Mutations in an antibody Fv against a Sulfurihydrogenibium azorense protein

The binder covers a β-strand of the target, parts of the helices on either side of it in the sequence, and the adjoining loops. The target is a precorrin-2 dehydrogenase/sirohydrochlorin ferrochelatase family protein from Sulfurihydrogenibium azorense. All structures here are models, and the effects on binding are predicted from them rather than measured.

Target sequence: MNPFPIILNIRDKKFLVIGGGKVATEKIKRLLIFTKNITILSPDLTSELKEIVDKEHLTYISQKYAPELISDYDIIIVAVNDIELQKKIYQYAKKITSYVTL

Starting Fv: VH: QVQLVQSGAEVKKPGSSVKVSCKASGGSISNHALSWVRQAPGQGLEWMGGIIPLLGKINYAQKFQGRVTITADESTSTAYMELSSLRSEDTAVYYCARLLNIRVYTSVSDPDDSEIWGQGTTVTVSS VL: QSALTQPASVSASPGQSITISCTGTSSEVENLYLVSWYQQHPGKAPKLLIFDGKPQPSGVSHRFSGSKSGNTASLTISGLQAEDEADYYCASLAKKYRVVFGTGTKVTVL

The two are predicted to dock like this:
Amino acid sequence: MNPFPIILNIRDKKFLVIGGGKVATEKIKRLLIFTKNITILSPDLTSELKEIVDKEHLTYISQKYAPELISDYDIIIVAVNDIELQKKIYQYAKKITSYVTL
Amino acid sequence: QVQLVQSGAEVKKPGSSVKVSCKASGGSISNHALSWVRQAPGQGLEWMGGIIPLLGKINYAQKFQGRVTITADESTSTAYMELSSLRSEDTAVYYCARLLNIRVYTSVSDPDDSEIWGQGTTVTVSS
Amino acid sequence: QSALTQPASVSASPGQSITISCTGTSSEVENLYLVSWYQQHPGKAPKLLIFDGKPQPSGVSHRFSGSKSGNTASLTISGLQAEDEADYYCASLAKKYRVVFGTGTKVTVL
Repeated sequence: MNPFPIILNIRDKKFLVIGGGKVATEKIKRLLIFTKNITILSPDLTSELKEIVDKEHLTYISQKYAPELISDYDIIIVAVNDIELQKKIYQYAKKITSYVTL
Repeated sequence: QVQLVQSGAEVKKPGSSVKVSCKASGGSISNHALSWVRQAPGQGLEWMGGIIPLLGKINYAQKFQGRVTITADESTSTAYMELSSLRSEDTAVYYCARLLNIRVYTSVSDPDDSEIWGQGTTVTVSS
Repeated sequence: QSALTQPASVSASPGQSITISCTGTSSEVENLYLVSWYQQHPGKAPKLLIFDGKPQPSGVSHRFSGSKSGNTASLTISGLQAEDEADYYCASLAKKYRVVFGTGTKVTVL
């Protein structure tokens, strides 16, 4: 199956990043080029990501994952480092939103 | 330490409305989720709804949908709960609370991790 | 009908242990997430004892512990004391950022 490229306007989109480690930090740095409408769900954050949250005034939900916390977002980025948790989150998130990525 | 200070007791007639305030002393109301919980005499705790200003969300328990309105005024650090079409069954103590079930921040430098309850507001509905 | 069901009352003698169950009974709380346990003495606001299976650091005795299995959470009070006589409530995160409280359990110390 050949990929089909599209151009997506993300300026009005609400992003949820699940995870607060190194992978989440790098994805948020790239995402900040395009939007500040970013919410982070993680019990803890890297030192660098804490600085970014404070500097950019990002929204941070300081809790472990629960499916009740991830509704009402346009795009969900799963950036946890636990493979089994990642699979669980990804499968649920696909049921409730149009765009989910790893 | 932040404290939640509620407005005083009220006596209301059936069919009227009541508006209870909840002021965050020593902090901002808009930086945290805030819930309203009531307890009728001799009865259990009942979550009515909550506001999460940073997420732009206001959620109500299904039982109260259509009768309850929750608002917040950031400039005065005060939240409000208004309950309309009052009945005698609405006689209760009404609490505002920051419940740990939902914690939302815009700064990680000094997050408030404690659960906080207001002192409660007694509302009596009698003819 | 509450989505979280608790026994109406539990009693035991001083020094004994009791367990209070909290069971999800609707699709709104199919899985119990971020469960809280509260103690409430007459005329007082509820006091948080346990959040997500862990006791609050300040002012909560090691005699209180929480656990969860499936759609049931449990509060255990070991070494029961007279001051433990109170009402106890569970609460759970529910869908759409809602919270649901349990029906409540009156604990009597004999």

Numbering is sequential along each chain and follows no antibody scheme. Binder residues are labelled heavy or light, and all others belong to the target. Each design is made from, and compared with, the reference: the best design so far, initially the starting Fv.

Design 1. Heavy N101H alters a CDR-H3 residue whose backbone hydrogen-bonds to Gln63, and light Y33F alters a CDR-L1 ring lying against Ala66, Pro67 and Glu68. The predicted effect on binding is unfavorable. The model cannot place this variant reliably, so the cause is unresolved.

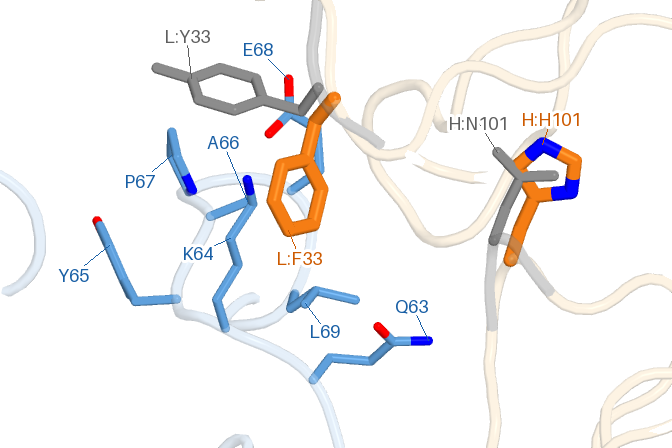
Light Y33F and heavy N101H beside target Gln63 to Leu69, with old side chains gray, new ones orange and target residues blue. Here and below, any dashes link polar atoms that lie close in one sampled model; some don't hold up in repeat predictions, and the text doesn't count them.

Design 2. Heavy V108K accompanies light L93Y. The valine packs against Lys50 and Tyr60 and hydrogen-bonds through its backbone to Asp54, while the leucine contacts Glu68 and Leu69. With these mutations, the complex is expected to be less stable. No dependable pose emerges, though charge at one packing site or bulk at the other could be responsible.

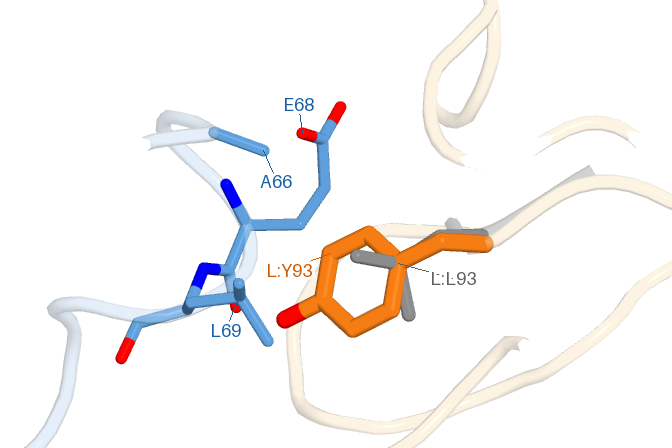
Light L93Y, overlaid on the earlier design's pose, with target Ala66, Glu68 and Leu69.

Design 3. Heavy P53L/V108I changes a CDR-H2 proline with no consistent target contact and the same valine beside Lys50 and Tyr60. Predicted binding improves greatly, and this design becomes the reference. Heavy Ile108 keeps the valine's contacts and adds Val53, whereas heavy Leu53 finds no regular partner. Elsewhere, heavy Lys57 gains a hydrogen bond to the Ser71 backbone, heavy Ile102 meets Leu69 and heavy Thr106 meets His57, although some hydrogen bonds to Asp54, Ser62 and Gln63 lapse. The longer nonpolar side chain plausibly fills the space between helix and strand better, but neither mutation is tested alone.

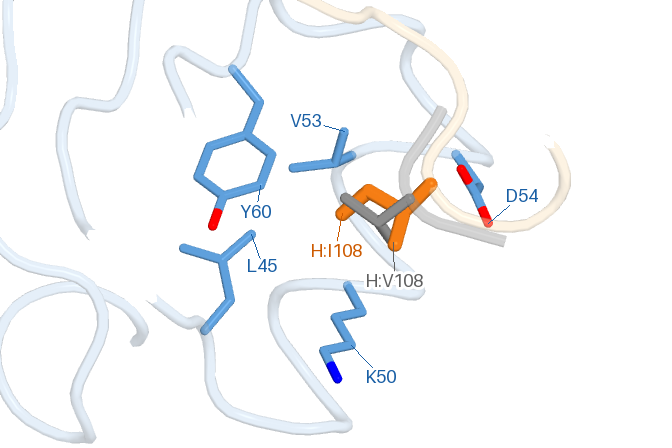
Heavy V108I with target Leu45, Lys50, Val53, Asp54 and Tyr60.

Design 4. Light D52Y/Y97D replaces an aspartate salt-bridged to Lys64 and a CDR-L3 tyrosine that rests on Leu69 and hydrogen-bonds to its backbone. The prediction for binding is strongly unfavorable. The new geometry is uncertain, but losing the ion pair and putting a carboxylate beside nonpolar Leu69 may both be costly.

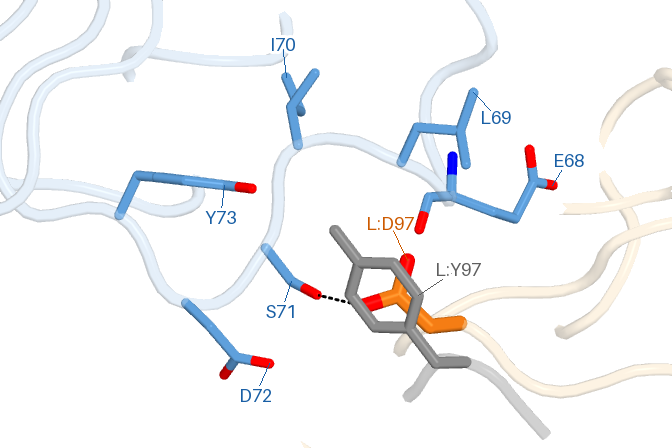
Light Y97D with target Glu68 to Tyr73.

Design 5. Heavy L55D/V104F changes residues of CDR-H2 and CDR-H3 that converge on Ile61. Assuming the binder acquires both, the complex is predicted to be much less stable. The variant has no well-defined placement. Aspartate probably suits this hydrophobic spot poorly, and phenylalanine may crowd it.

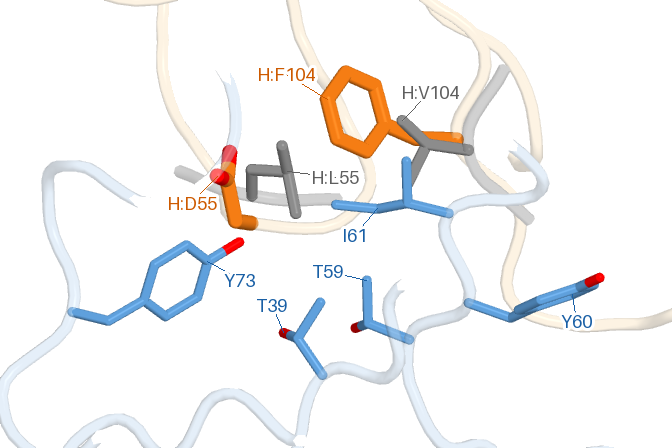
Heavy L55D/V104F with target Thr39, Thr59, Tyr60, Ile61 and Tyr73.

Design 6. Heavy N101I/V104M replaces an asparagine that now only grazes Gln63 and the valine on Ile61. For this variant, modelled binding deteriorates. Heavy Ile101 makes a backbone hydrogen bond to Gln63, and heavy Met104 still meets Ile61. Contacts with Thr59 and Tyr73 appear elsewhere, but heavy Leu55 leaves Ile61 and heavy Lys57 loses its bond to Ser71, suggesting that the longer methionine may displace CDR-H2.

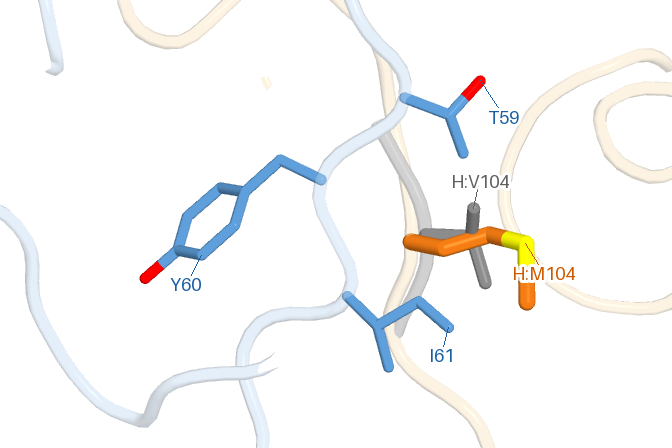
Heavy V104M with target Thr59, Tyr60 and Ile61.

Design 7. Heavy L100W/Y105L changes a leucine at the fringe of Gln63 and a tyrosine that covers Tyr60 and Ser62 while pairing with the Tyr60 backbone. The computed effect on binding is unfavorable. Heavy Leu105 keeps the backbone bond but loses the packing, and heavy Trp100 remains marginal at Gln63. Lost packing or poorly accommodated tryptophan bulk could explain the result.

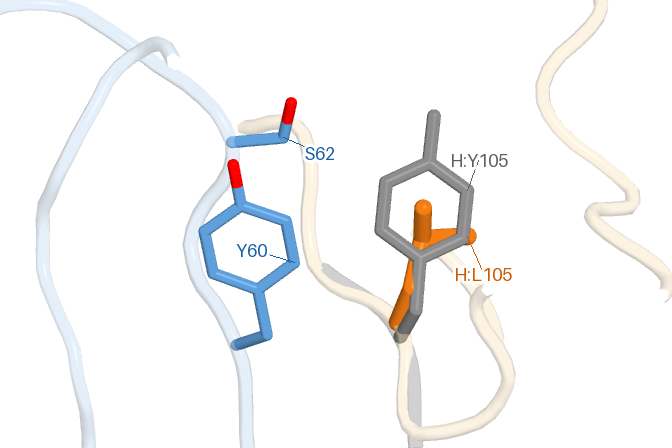
Heavy Y105L with target Tyr60 and Ser62.

Design 8. Heavy L54T/I102G replaces a leucine that brushes Thr59 and an isoleucine set against Ile61 and Leu69. The resulting complex is expected to be far less stable. Its structure cannot be assigned with confidence, but glycine removes a hydrophobic side chain and may also loosen CDR-H3.

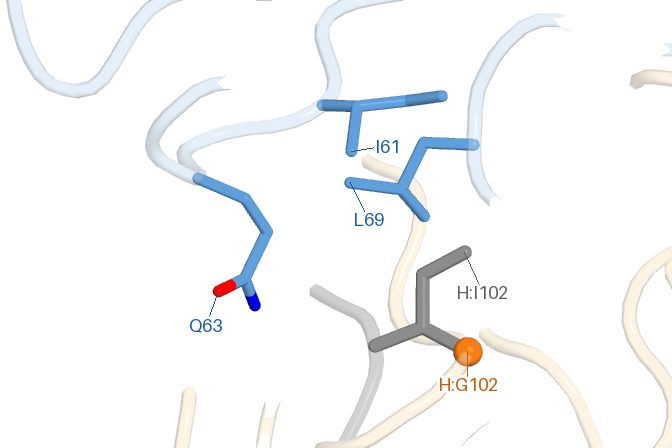
Heavy I102G with target Ile61, Gln63 and Leu69.

Design 9. Heavy Y105S changes the tyrosine over Tyr60 and Ser62, and light L34T changes a leucine touching Gln63 and Leu69. Binding is predicted to improve, and both mutations enter the reference. Heavy Ser105 retains only the backbone bond to Tyr60, and light Thr34 scarcely reaches Gln63. Heavy Arg103, however, now hydrogen-bonds to the Ser62 backbone and engages Gln63 through packing and a backbone bond. The smaller side chains may let CDR-H3 settle along the strand. The ring is dispensable here, so its loss need not explain design 7.

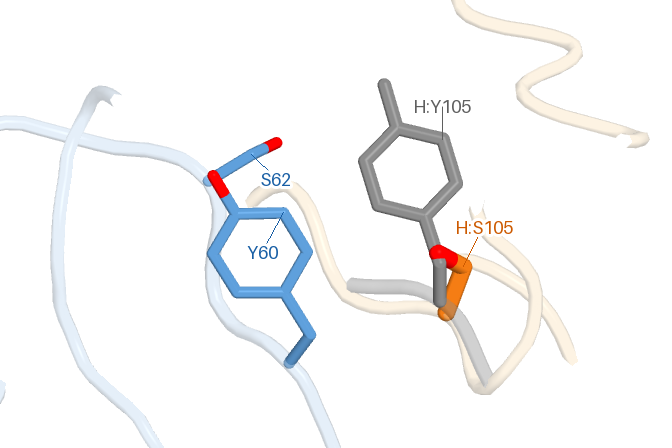
Heavy Y105S with target Tyr60 and Ser62.

Design 10. Heavy K57N is paired with light Y33A. The lysine, though close to the like charge of Lys14, forms a salt bridge with Asp72 and bonds to the backbones of Ser71 and Asp72; the tyrosine covers Ala66 and Pro67. The predicted effect on binding is strongly unfavorable. Heavy Asn57 offers only a hydrogen bond to Asp72, and light Ala33 hardly meets the target. Heavy-chain packing at Ile61 and Leu69 also diminishes. New hydrogen bonds to Lys14 and Glu68 apparently cannot offset the lost ion pair and nonpolar contact.

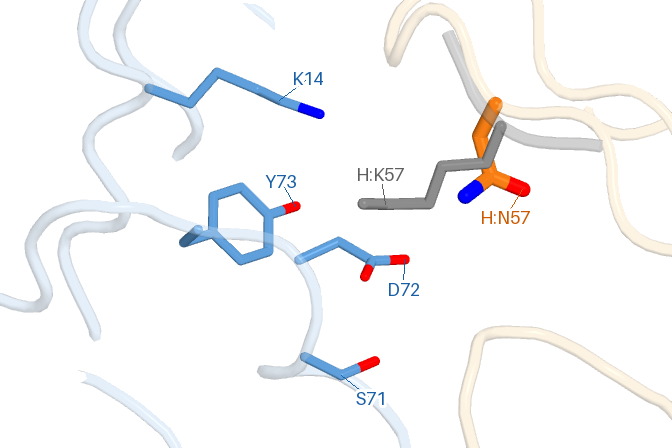
Heavy K57N with target Lys14, Ser71, Asp72 and Tyr73.

Design 11. Heavy L55K/I102V alters side chains resting on Ile61 and Leu69, respectively. With this pair, the complex is predicted to be much less stable, and no trustworthy pose results. Together with design 5, this suggests that charge of either sign is unwelcome beside Ile61, although each design carries a second mutation that could contribute.

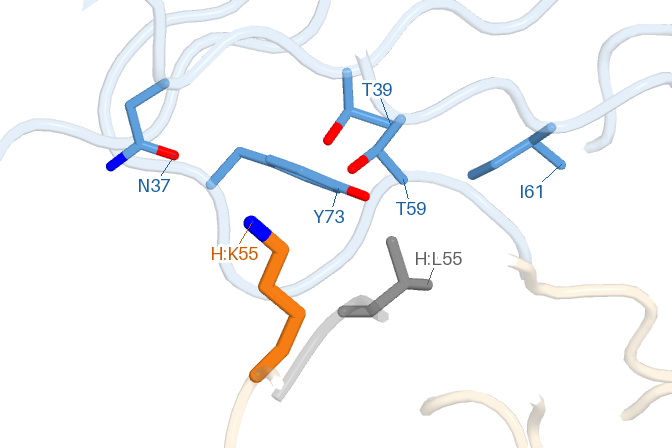
Heavy L55K, overlaid on the earlier design's pose, with target Asn37, Thr39, Thr59, Ile61 and Tyr73.

Design 12. Light A94V/Y97W replaces an alanine skirting Glu68 and the tyrosine that now lies against Leu69 and Ser71 and hydrogen-bonds to both backbones. Modelled binding deteriorates sharply. Light Val94 stays peripheral, while light Trp97 contacts Ile61 and Leu69 without those bonds, and heavy Ile102 loses Leu69. As aspartate also fares poorly in design 4, the site probably prefers tyrosine's combination of ring and hydroxyl.

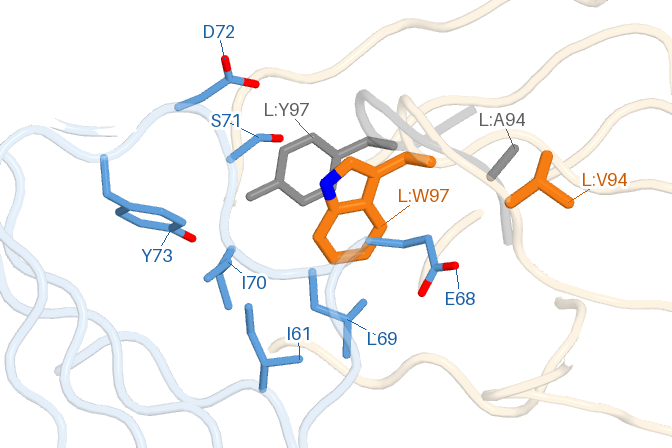
Light A94V/Y97W with target Ile61 and Glu68 to Tyr73.

Design 13. Heavy L54F/T106I changes the leucine at the edge of Thr59 and a threonine seated against His57 and Leu58. The computed effect on binding is strongly unfavorable. Either larger side chain might crowd this end of the strand, but the pose is too uncertain to show a cause.

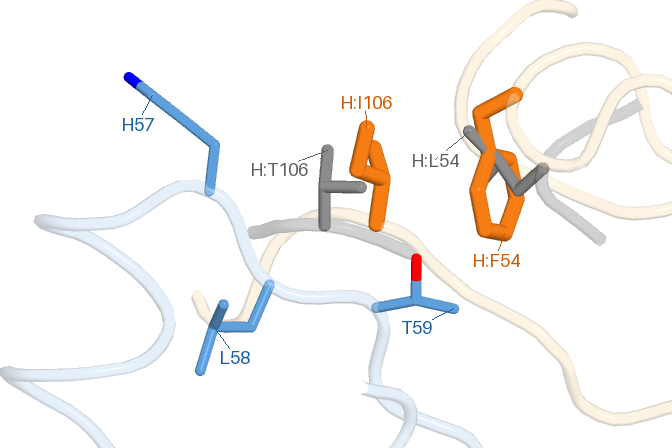
Heavy L54F/T106I with target His57, Leu58 and Thr59.

Design 14. Heavy D110E/P111I alters adjacent CDR-H3 residues, neither in sustained contact with the target. The complex is expected to be more stable, and this design becomes the reference. Heavy Glu110 remains without a steady partner, and heavy Arg103 gives up a hydrogen bond to Ser62. Heavy Ile111 packs against Tyr60 and Ser62, which heavy Tyr105 once covered. Covering them again is a plausible source of the gain, though a change in loop shape or the glutamate may contribute.

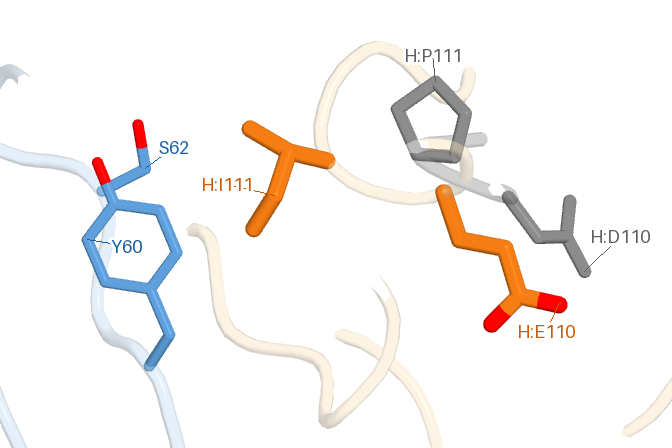
Heavy D110E/P111I with target Tyr60 and Ser62.

Design 15. Heavy V104A changes the valine on Ile61, and light Y33F changes the tyrosine on Ala66 and Pro67. For this variant, predicted binding deteriorates greatly. Light Phe33 preserves the ring's contacts, whereas heavy Ala104 only skims Tyr60 and Ile61. Lost hydrophobic packing is the likelier cause, despite added contacts with Thr59, Ser62 and Gln63. Light Y33F also appears in design 1, so a role for the hydroxyl cannot be excluded.

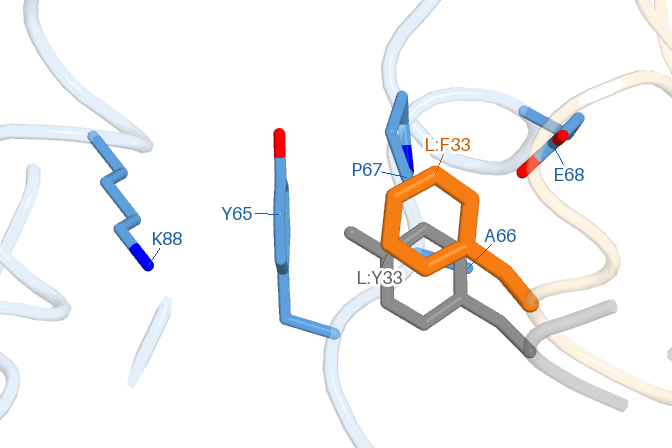
Light Y33F with target Tyr65 to Glu68 and Lys88.

Design 14 is the best overall. It carries heavy P53L/Y105S/V108I/D110E/P111I and light L34T, has a confidently modelled interface, and is predicted to bind far better than the starting Fv.

Final Fv: VH: QVQLVQSGAEVKKPGSSVKVSCKASGGSISNHALSWVRQAPGQGLEWMGGIILLLGKINYAQKFQGRVTITADESTSTAYMELSSLRSEDTAVYYCARLLNIRVSTSISEIDDSEIWGQGTTVTVSS VL: QSALTQPASVSASPGQSITISCTGTSSEVENLYTVSWYQQHPGKAPKLLIFDGKPQPSGVSHRFSGSKSGNTASLTISGLQAEDEADYYCASLAKKYRVVFGTGTKVTVL

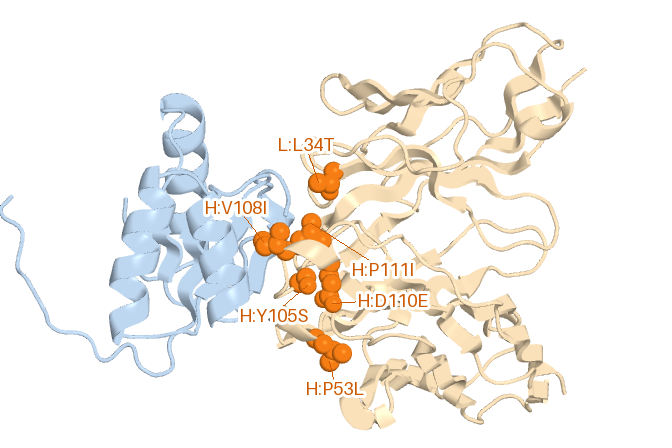
The whole final complex, with the target pale blue, the binder pale orange and side chains that differ from the start as orange spheres.

The predictions favor a CDR-H3 that pairs with the backbone of target Tyr60 and Ser62 through heavy positions 105 and 103, with closely fitted nonpolar side chains around it. Because the mutations come in pairs, individual preferences remain inferences. Isoleucine suits heavy 108, between Val53 and Tyr60, and heavy 111, over Tyr60 and Ser62. Serine suffices at heavy 105 alongside threonine at light 34. The hydrophobic surface of Ile61 and Leu69 is best served by heavy Leu55, heavy Ile102 and heavy Val104, and designs with either larger or smaller residues at that valine fare worse.

Further along the target, the models favor tyrosine at light 33 over Ala66 and Pro67, tyrosine at light 97 to bond with the Leu69 and Ser71 backbones, and lysine at heavy 57 opposite Asp72. They disfavor introducing charge at the packing positions heavy 55, heavy 108 and light 97, trimming heavy Ile102, and giving up the hydrogen bonds and salt bridge along Leu69 to Asp72.